The patch of target covered by this nanobody is a mix of β-strands and loops, where tryptophan and tyrosine rings lie among glutamates, lysines and a cysteine. It belongs to a DUF427 domain-containing protein from Bacteroidota. Every structure and outcome described here is computed, and none is measured.

Target sequence: MMKAIFNNQIIAESDQTISFEGNTYFPKDSIIKKYFKKSEASSVCDEKGVAHYYNVQVINKFRDEAAWCYTETSDYAKEIEGYVAFWKGIRIVKEE

Starting nanobody: QVQLVESGGGLVQPGGSLRLSCAASGFTLSRFAMGWFRQDPGKEREFVAALSASGDSTAYADSVKGRFTISRDNAKNTLYLQMNNPKPEDTAVYYCARNIAPMISTSADDANYWGQGTQVTVSS

The two are predicted to dock like this:
Amino acid sequence: MMKAIFNNQIIAESDQTISFEGNTYFPKDSIIKKYFKKSEASSVCDEKGVAHYYNVQVINKFRDEAAWCYTETSDYAKEIEGYVAFWKGIRIVKEE
Amino acid sequence: QVQLVESGGGLVQPGGSLRLSCAASGFTLSRFAMGWFRQDPGKEREFVAALSASGDSTAYADSVKGRFTISRDNAKNTLYLQMNNPKPEDTAVYYCARNIAPMISTSADDANYWGQGTQVTVSS
């Protein structure tokens, strides 16, 4: 069971995460949507596709572009299409 | 196994030029946003330059804009920092770093793999 934690709140939780390129990717339906708002930010990787970013807010703490999701992927990254990964201090923990 | 190995450092005269290399192994360089940072003894690492995975976006610290250029050679899986017109203030250990996320960042806290560094000394 993997959990993503920001400001002492679980913001995503799943036993169906994917480890890819050193990041833990959560199924999109495992995020707690009220904490996420789409950003206008995106980034391009030719071999993976376009990553779209989310701002994360829990109570009074904000992190701009703290999560990303590849929505249309090449074959190389197909397994993580529609999955959400985190950075910028969002903790990823494994619970047994 | 992800490794980053910097090279090309050394002594350079003010107004000269130097090119740093960062050889990447265990991953394909163009799949990640990459950066150069530098550090004086006893100080935090300072952002120098970043390059997006696509290669279309770059960022530079104000102190190096117009003088330094980040680039890469995908065939050699190598990142570069071209240092033109270096100043004594550019003396530091230079580090290559791989970002956690696919977008560029100017923060050292947003990188999860680092090289061992290469010393650049600009004579005063």

Numbering runs sequentially along each chain, with no antibody numbering scheme. The binder reaches the target with its three variable loops. In CDR1, Arg31 and Phe32 meet a region that includes the target's Glu21, Glu47 and Tyr76. In CDR2, Ala53 and Ser54 lie along the target's Val44 and Cys45. CDR3 covers the target's Tyr53, Trp68, Tyr70 and Trp87.

Each mutant carries one or two swaps in the binder and is compared with the parent, the best design up to that point.

## Mutant 1: R31P

What happens when Arg31 in CDR1 becomes proline?

Prediction: The mutant ranks far lower. Arg31 lies against the target's Cys45, Glu47 and Tyr76, with a salt bridge to Glu47 and a hydrogen bond to Tyr76. Proline keeps only the Glu47 contact and a backbone hydrogen bond to the target's Lys48. Although the binder's Ser30 gains a hydrogen bond to Glu47, proline probably lacks the reach and polar groups this spot needs.

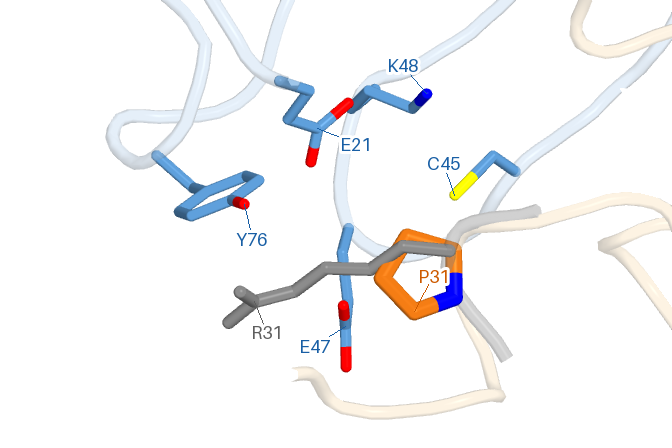
R31P beside the target's Cys45, Glu47, Lys48 and Tyr76, with the old side chain in gray, the new one in orange and target residues in blue. These views use one predicted model apiece and draw its polar contacts as dashes; the text goes by what most predictions agree on, which may be fewer bonds.

## Mutant 2: A101P and M103R

How does CDR3 take a proline at 101 and an arginine at 103?

Prediction: The modelled interaction gets much weaker. Pro101 touches the target's Trp68 and Trp87, as alanine does. Arg103 turns methionine's contact with the target's Glu65 into a salt bridge but loses the backbone hydrogen bond to the target's Tyr53. The binder's Ser54 also lets go of the target's Val44. The loop may sit differently, though neither swap can be singled out.

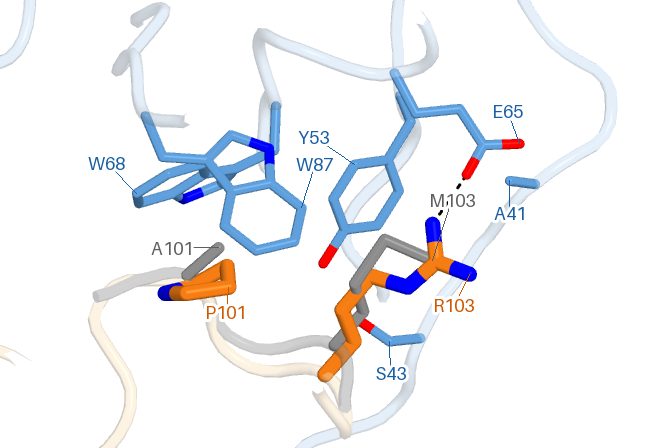
A101P and M103R with the target's Tyr53, Glu65, Trp68 and Trp87.

## Mutant 3: A101M

What does methionine do in place of Ala101 in CDR3?

Prediction: It underperforms badly in silico. Alanine's methyl group rests against the target's Trp68 and Trp87. With methionine, the binder has no reliable placement, so new contacts cannot be read. The longer side chain may simply have no room.

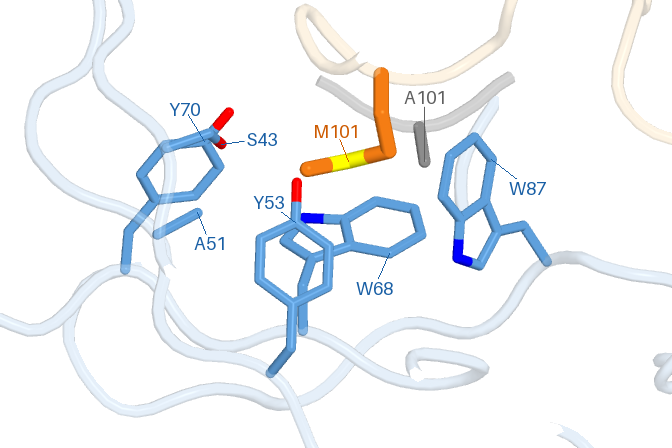
A101M near the target's Tyr53, Trp68, Tyr70 and Trp87.

## Mutant 4: A101L

And leucine at the same position?

Prediction: This mutant is far inferior by the score, and its docking is again uncertain. Leucine usually suits aromatic neighbours such as the target's Trp68 and Trp87, so the likelier problem is that its branched side chain is too big for alanine's place.

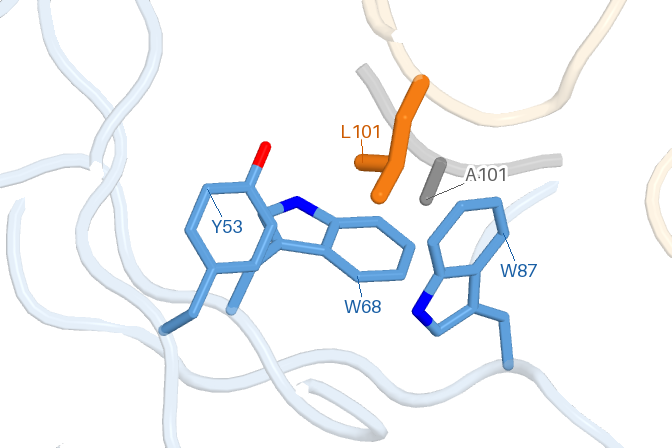
A101L with the target's Tyr53, Trp68 and Trp87.

## Mutant 5: P102K

What follows from putting lysine at Pro102 in CDR3?

Prediction: The design ranks much lower. Proline nestles among the target's Tyr53, Trp68 and Tyr70, while the lysine mutant has no trustworthy binding position. Proline offers a compact nonpolar ring and restrains the backbone, and losing either could matter.

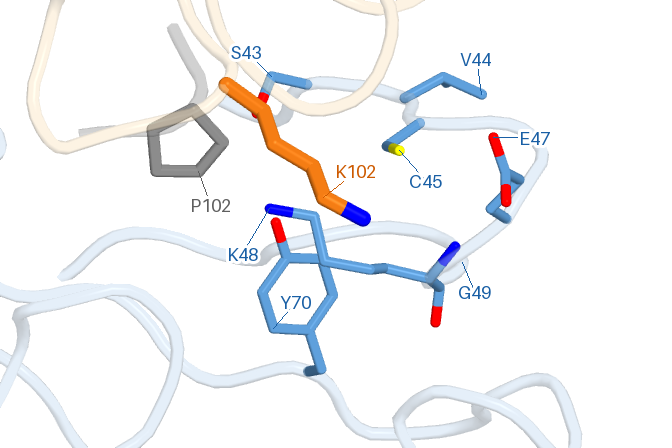
P102K laid onto the parent's pose, near the target's Ser43, Cys45, Lys48 and Tyr70.

## Mutant 6: S54G and A101Y

How does glycine at 54 in CDR2 combine with tyrosine at 101 in CDR3?

Prediction: The pair greatly weakens the modelled interaction. In the parent, Ser54 touches the target's Val44 and hydrogen bonds to it, backbone to backbone. The mutant's placement is too doubtful to show what survives. Crowding by tyrosine would fit the other results at 101, but glycine's share is unknown.

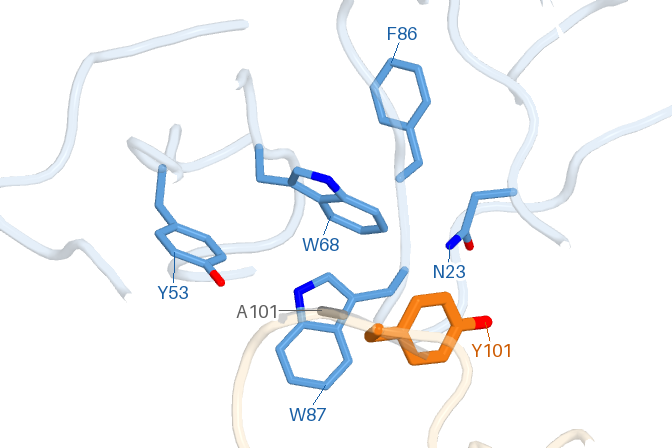
A101Y among the target's Tyr53, Trp68, Phe86 and Trp87.

## Mutant 7: D110Y

What changes when Asp110 in CDR3 becomes tyrosine?

Prediction: The mutant ranks about level with the parent and is not carried forward. Tyrosine keeps aspartate's contact with the target's Trp87 and also reaches the target's Lys88, while the binder's Pro102 picks up the target's Ala51. The position seems to have room for a ring, though the added contacts bring no clear benefit.

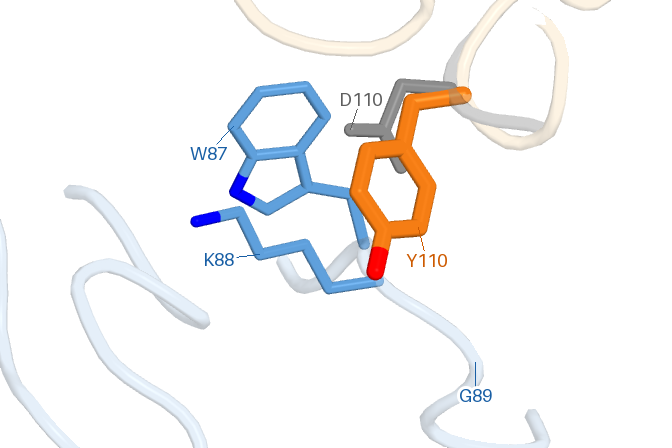
D110Y beside the target's Trp87, Lys88 and Gly89.

## Mutant 8: F32K

Phe32 in CDR1 rests against the target's Glu21, so how does lysine fare there?

Prediction: It is much inferior by the score. Lysine keeps the contact, forms a salt bridge with Glu21 and hydrogen bonds to its backbone. However, it also comes close to the target's Lys48. Repulsion between those positive charges, or the loss of phenylalanine's ring, may outweigh the new bonds.

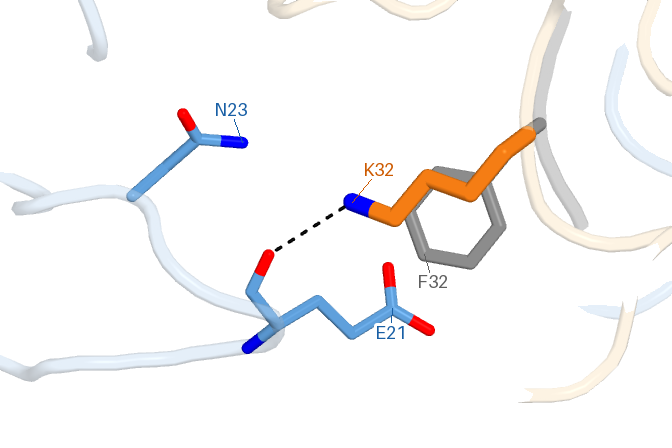
F32K with the target's Glu21 and Asn23.

## Mutant 9: M103A and D110M

What if CDR3 has alanine at 103 and methionine at 110?

Prediction: The mutant underperforms by a wide margin in silico. Ala103 retains contact with the target's Tyr53 and Trp87 but no longer reaches Glu65. Met110 touches the target's Trp87 and Lys88, much as tyrosine does. Elsewhere, the binder's Arg31 leaves the target's Cys45, and the binder's Ser54 loses its backbone bond to the target's Val44. Shortening 103 is a plausible cause, but it is not tested alone.

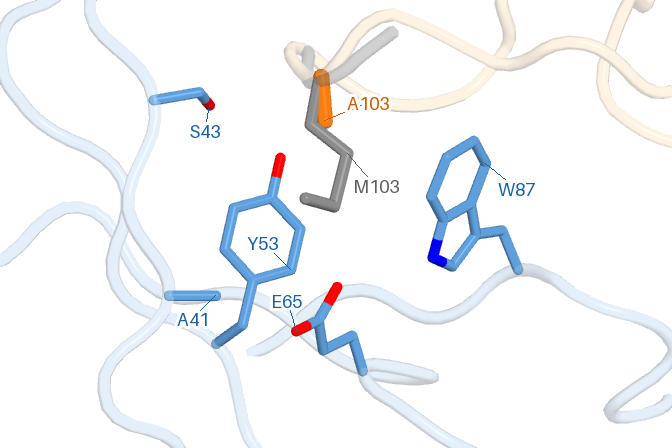
M103A near the target's Tyr53, Glu65 and Trp87.

## Mutant 10: I100T and P102Y

How do threonine at 100 and tyrosine at 102 work together in CDR3?

Prediction: They rank far below the parent. Ile100 normally leans on the target's Trp87, with a backbone hydrogen bond to the target's Asn23. Threonine offers less nonpolar surface, and tyrosine is much bulkier than Pro102. Either could disturb the fit, and the modelled complex is too uncertain to tell.

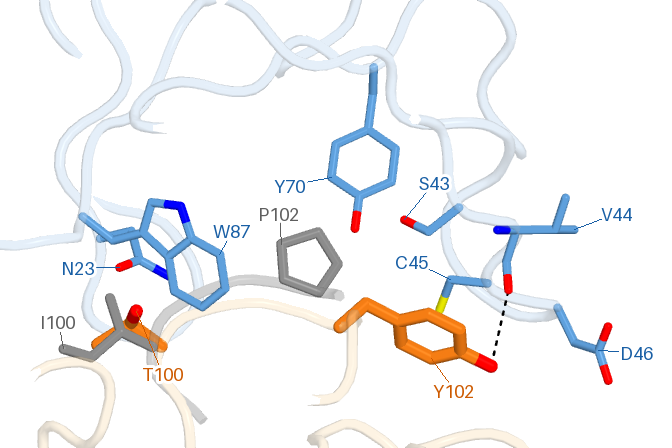
I100T and P102Y with the target's Asn23, Ser43, Tyr70 and Trp87.

## Mutant 11: I100W and D110N

What about tryptophan at 100 with asparagine at 110, both in CDR3?

Prediction: The modelled interaction gets weaker, though less drastically. Trp100 preserves isoleucine's links to the target's Asn23 and Trp87, and Asn110 touches the target's Trp87 and Lys88. The binder's Asn99 settles against Trp87 too, but the binder's Pro102 loses the target's Tyr70. A shift in the loop could explain the decline, with neither swap isolated.

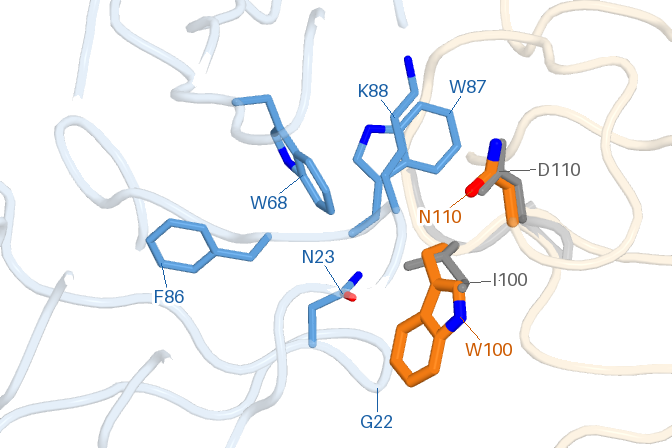
I100W and D110N beside the target's Asn23, Trp68, Trp87 and Lys88.

## Mutant 12: F32G and P102F

What comes of glycine at 32 in CDR1 and phenylalanine at 102 in CDR3?

Prediction: By the score, the result is far inferior, and the binder finds no dependable position. Glycine removes the ring that meets the target's Glu21, while phenylalanine puts a larger ring where proline fits against the target's aromatics. A gap, crowding or both could be responsible.

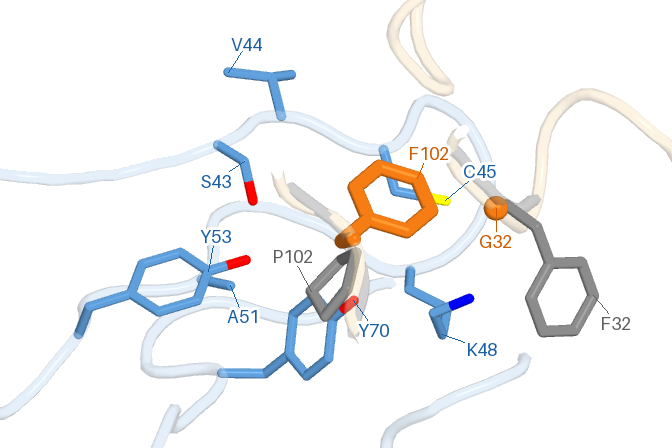
F32G and P102F with the target's Cys45, Lys48, Tyr53 and Tyr70.

## Mutant 13: R31E and F32L

How does CDR1 respond to glutamate at 31 and leucine at 32?

Prediction: The mutant ranks much lower, with no clear binding arrangement. Glutamate puts a negative charge where arginine pairs with the target's Glu47, so repulsion is a reasonable guess. Leucine also changes the shape offered to the target's Glu21, and the two effects cannot be separated.

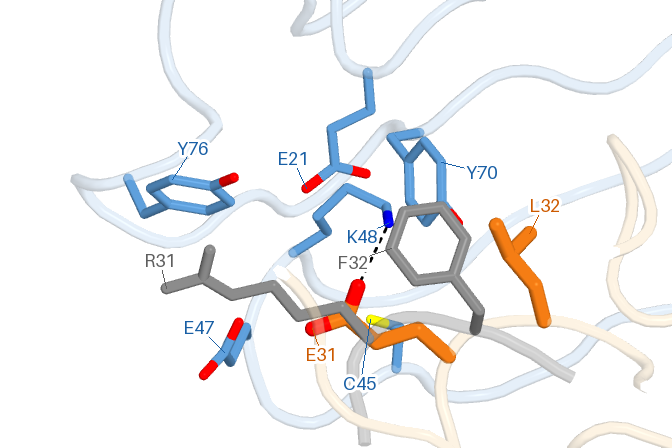
R31E and F32L near the target's Glu21, Glu47, Lys48 and Tyr76.

## Mutant 14: A53P

What does proline do in place of the binder's Ala53 in CDR2?

Prediction: The mutant outperforms the parent in silico and takes its place. Like alanine, proline touches the target's Cys45, and the contact changes lie elsewhere. The binder's Pro102 gains a backbone hydrogen bond to the target's Ser43, and the binder's Asp110 forms a salt bridge with the target's Lys88. In exchange, the target's Tyr53 loses its contact with Pro102 and its bond to the backbone of the binder's Met103. The binder's Ser54 also sits less snugly against the target's Val44. Proline may stiffen CDR2 in a shape that seats the whole binder better.

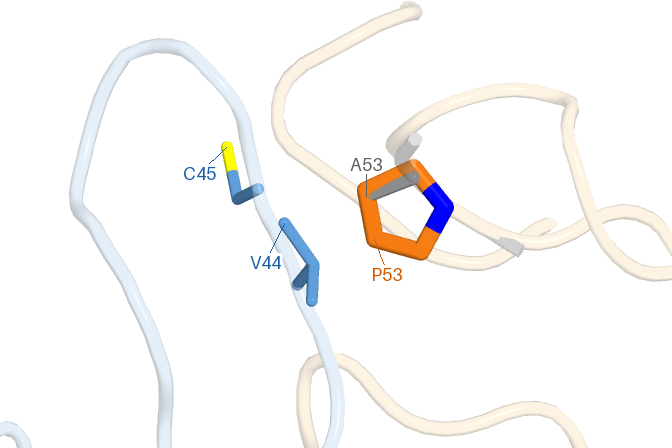
A53P beside the target's Val44 and Cys45.

## Mutant 15: N99S and A111Y

With Pro53 in place, what do serine at 99 and tyrosine at 111 do in CDR3?

Prediction: The modelled interaction gets stronger, and this mutant becomes the parent. Position 99 only grazes the target's Trp87 before and after, and neither residue at 111 makes lasting contact with the target. The contacts do not explain the gain. An effect on CDR3's own shape is possible, from either swap or both.

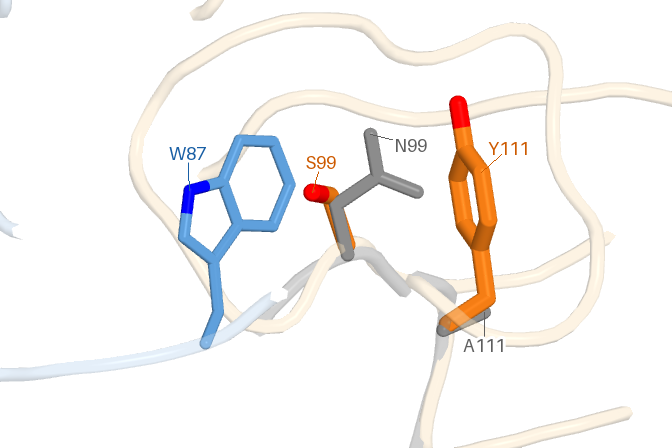
N99S and A111Y with the target's Trp87.

## Mutant 16: R31H

How does histidine compare with Arg31 in CDR1?

Prediction: The ranking is essentially unchanged, so the parent keeps arginine. Histidine holds on to the target's Cys45, Glu47 and Tyr76, along with the backbone bond to Lys48. It gives up the Glu47 salt bridge and the Tyr76 hydrogen bond but gains a hydrogen bond to the target's Glu21. Set beside the proline result, this suggests that filling the site with a polar side chain matters more than that particular salt bridge.

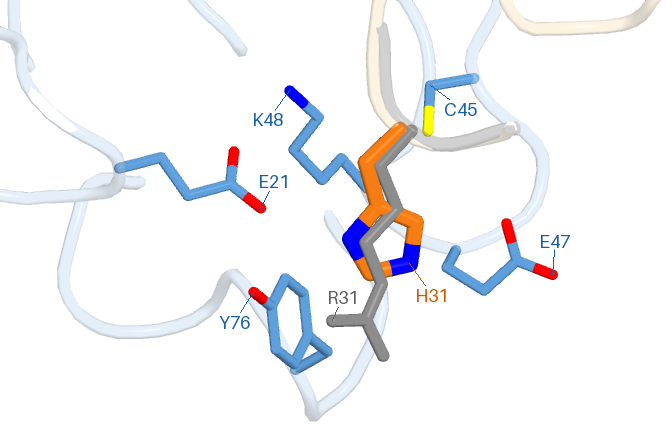
R31H with the target's Glu21, Cys45, Glu47, Lys48 and Tyr76.

## Mutant 17: T28R and P102Y

What happens with arginine at 28 in CDR1 and tyrosine at 102 in CDR3?

Prediction: The mutant underperforms heavily in silico. Arg28, like threonine, only brushes the target's Glu47. Tyr102 keeps proline's contacts, touches the target's Lys48, and adds a hydrogen bond to the target's Glu21 and a backbone bond to the target's Tyr53. Meanwhile, the binder's Pro53 loses the target's Cys45. The extra contacts may come at the cost of overall fit, in line with the other replacements of Pro102, though T28R could contribute.

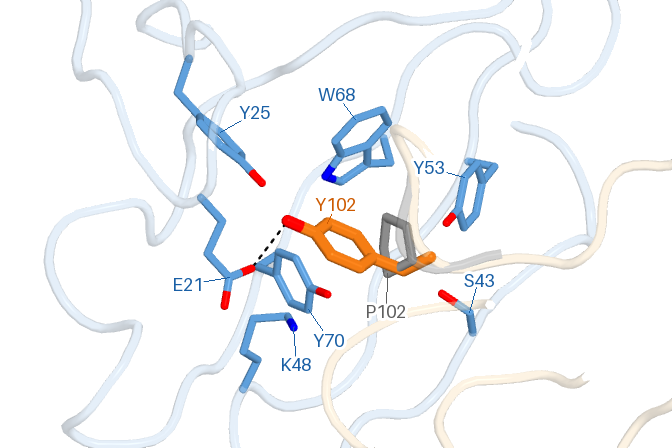
P102Y among the target's Glu21, Ser43, Lys48, Tyr53, Trp68 and Tyr70.

## Mutant 18: I100E and M103I

How does CDR3 fare with glutamate at 100 and isoleucine at 103?

Prediction: It ranks far lower. Glu100 still touches the target's Trp87 but loses the backbone bond to Asn23. Ile103 trades the target's Glu65 for Ser43. The binder's Arg98 loses its hydrogen bond to the backbone of the target's Glu21, and the binder's Ser105 leaves Trp87. A charge beside tryptophan or a branched side chain at 103 might unsettle the loop.

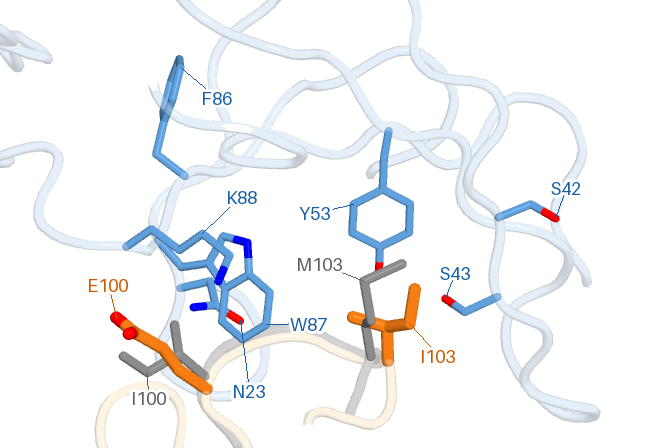
I100E and M103I with the target's Asn23, Ser43, Tyr53 and Trp87.

## Mutant 19: R98G and I100F

What is the effect of glycine at 98 and phenylalanine at 100 in CDR3?

Prediction: The modelled interaction becomes much weaker. Glycine cannot supply arginine's hydrogen bond to the backbone of the target's Glu21. Phe100 keeps the backbone bond to the target's Asn23 but rests on Gly22 instead of Trp87. The binder's Met103 regains its backbone bond to the target's Tyr53, which apparently does not compensate. Either swap could account for the drop.

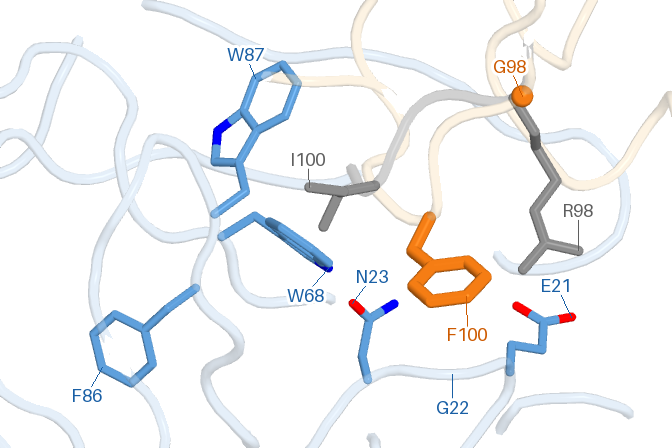
R98G and I100F near the target's Glu21, Gly22, Asn23 and Trp87.

## The resulting design

The best design overall is mutant 15, carrying A53P, N99S and A111Y. It ranks far higher than the starting nanobody, and its interface is predicted with confidence.

Final sequence: QVQLVESGGGLVQPGGSLRLSCAASGFTLSRFAMGWFRQDPGKEREFVAALSPSGDSTAYADSVKGRFTISRDNAKNTLYLQMNNPKPEDTAVYYCARSIAPMISTSADDYNYWGQGTQVTVSS

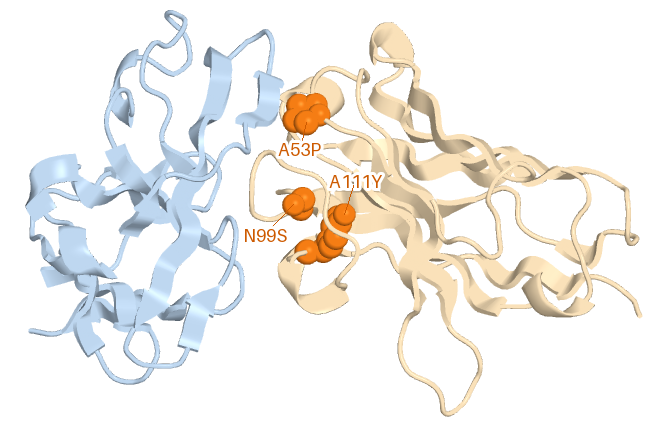
The whole final complex, with the target in pale blue, the binder in pale orange and the side chains that differ from the start as orange spheres.

## What this target wants

The predictions favor a closely fitted CDR3 over the target's aromatic patch. The clearest preferences are a small alanine at binder position 101, against the target's Trp68 and Trp87, and proline at 102, against Trp68 and Tyr70. They also favor keeping the nonpolar Ile100 and the long, flexible Met103 on Trp87, and Arg98 bonded to the backbone of the target's Glu21, although these three are only changed in paired swaps.

In CDR1, position 31 suits a sizeable hydrogen bond donor, arginine or histidine, that covers the target's Cys45, Glu47 and Tyr76. Phenylalanine remains the choice at 32. In CDR2, the predictions favor proline against the target's Cys45, with the binder's Ser54 bonded to the backbone of Val44. Ser99 and Tyr111 help as a pair despite little direct contact. Binder position 110 looks more forgiving, and its aspartate pairs with the target's Lys88 in the final model.

The swaps to avoid are larger side chains at 101, replacements for Pro102, lysine at 32, and proline or probably an acid at 31. On this surface, an added salt bridge or extra contacts do not by themselves mean stronger predicted binding.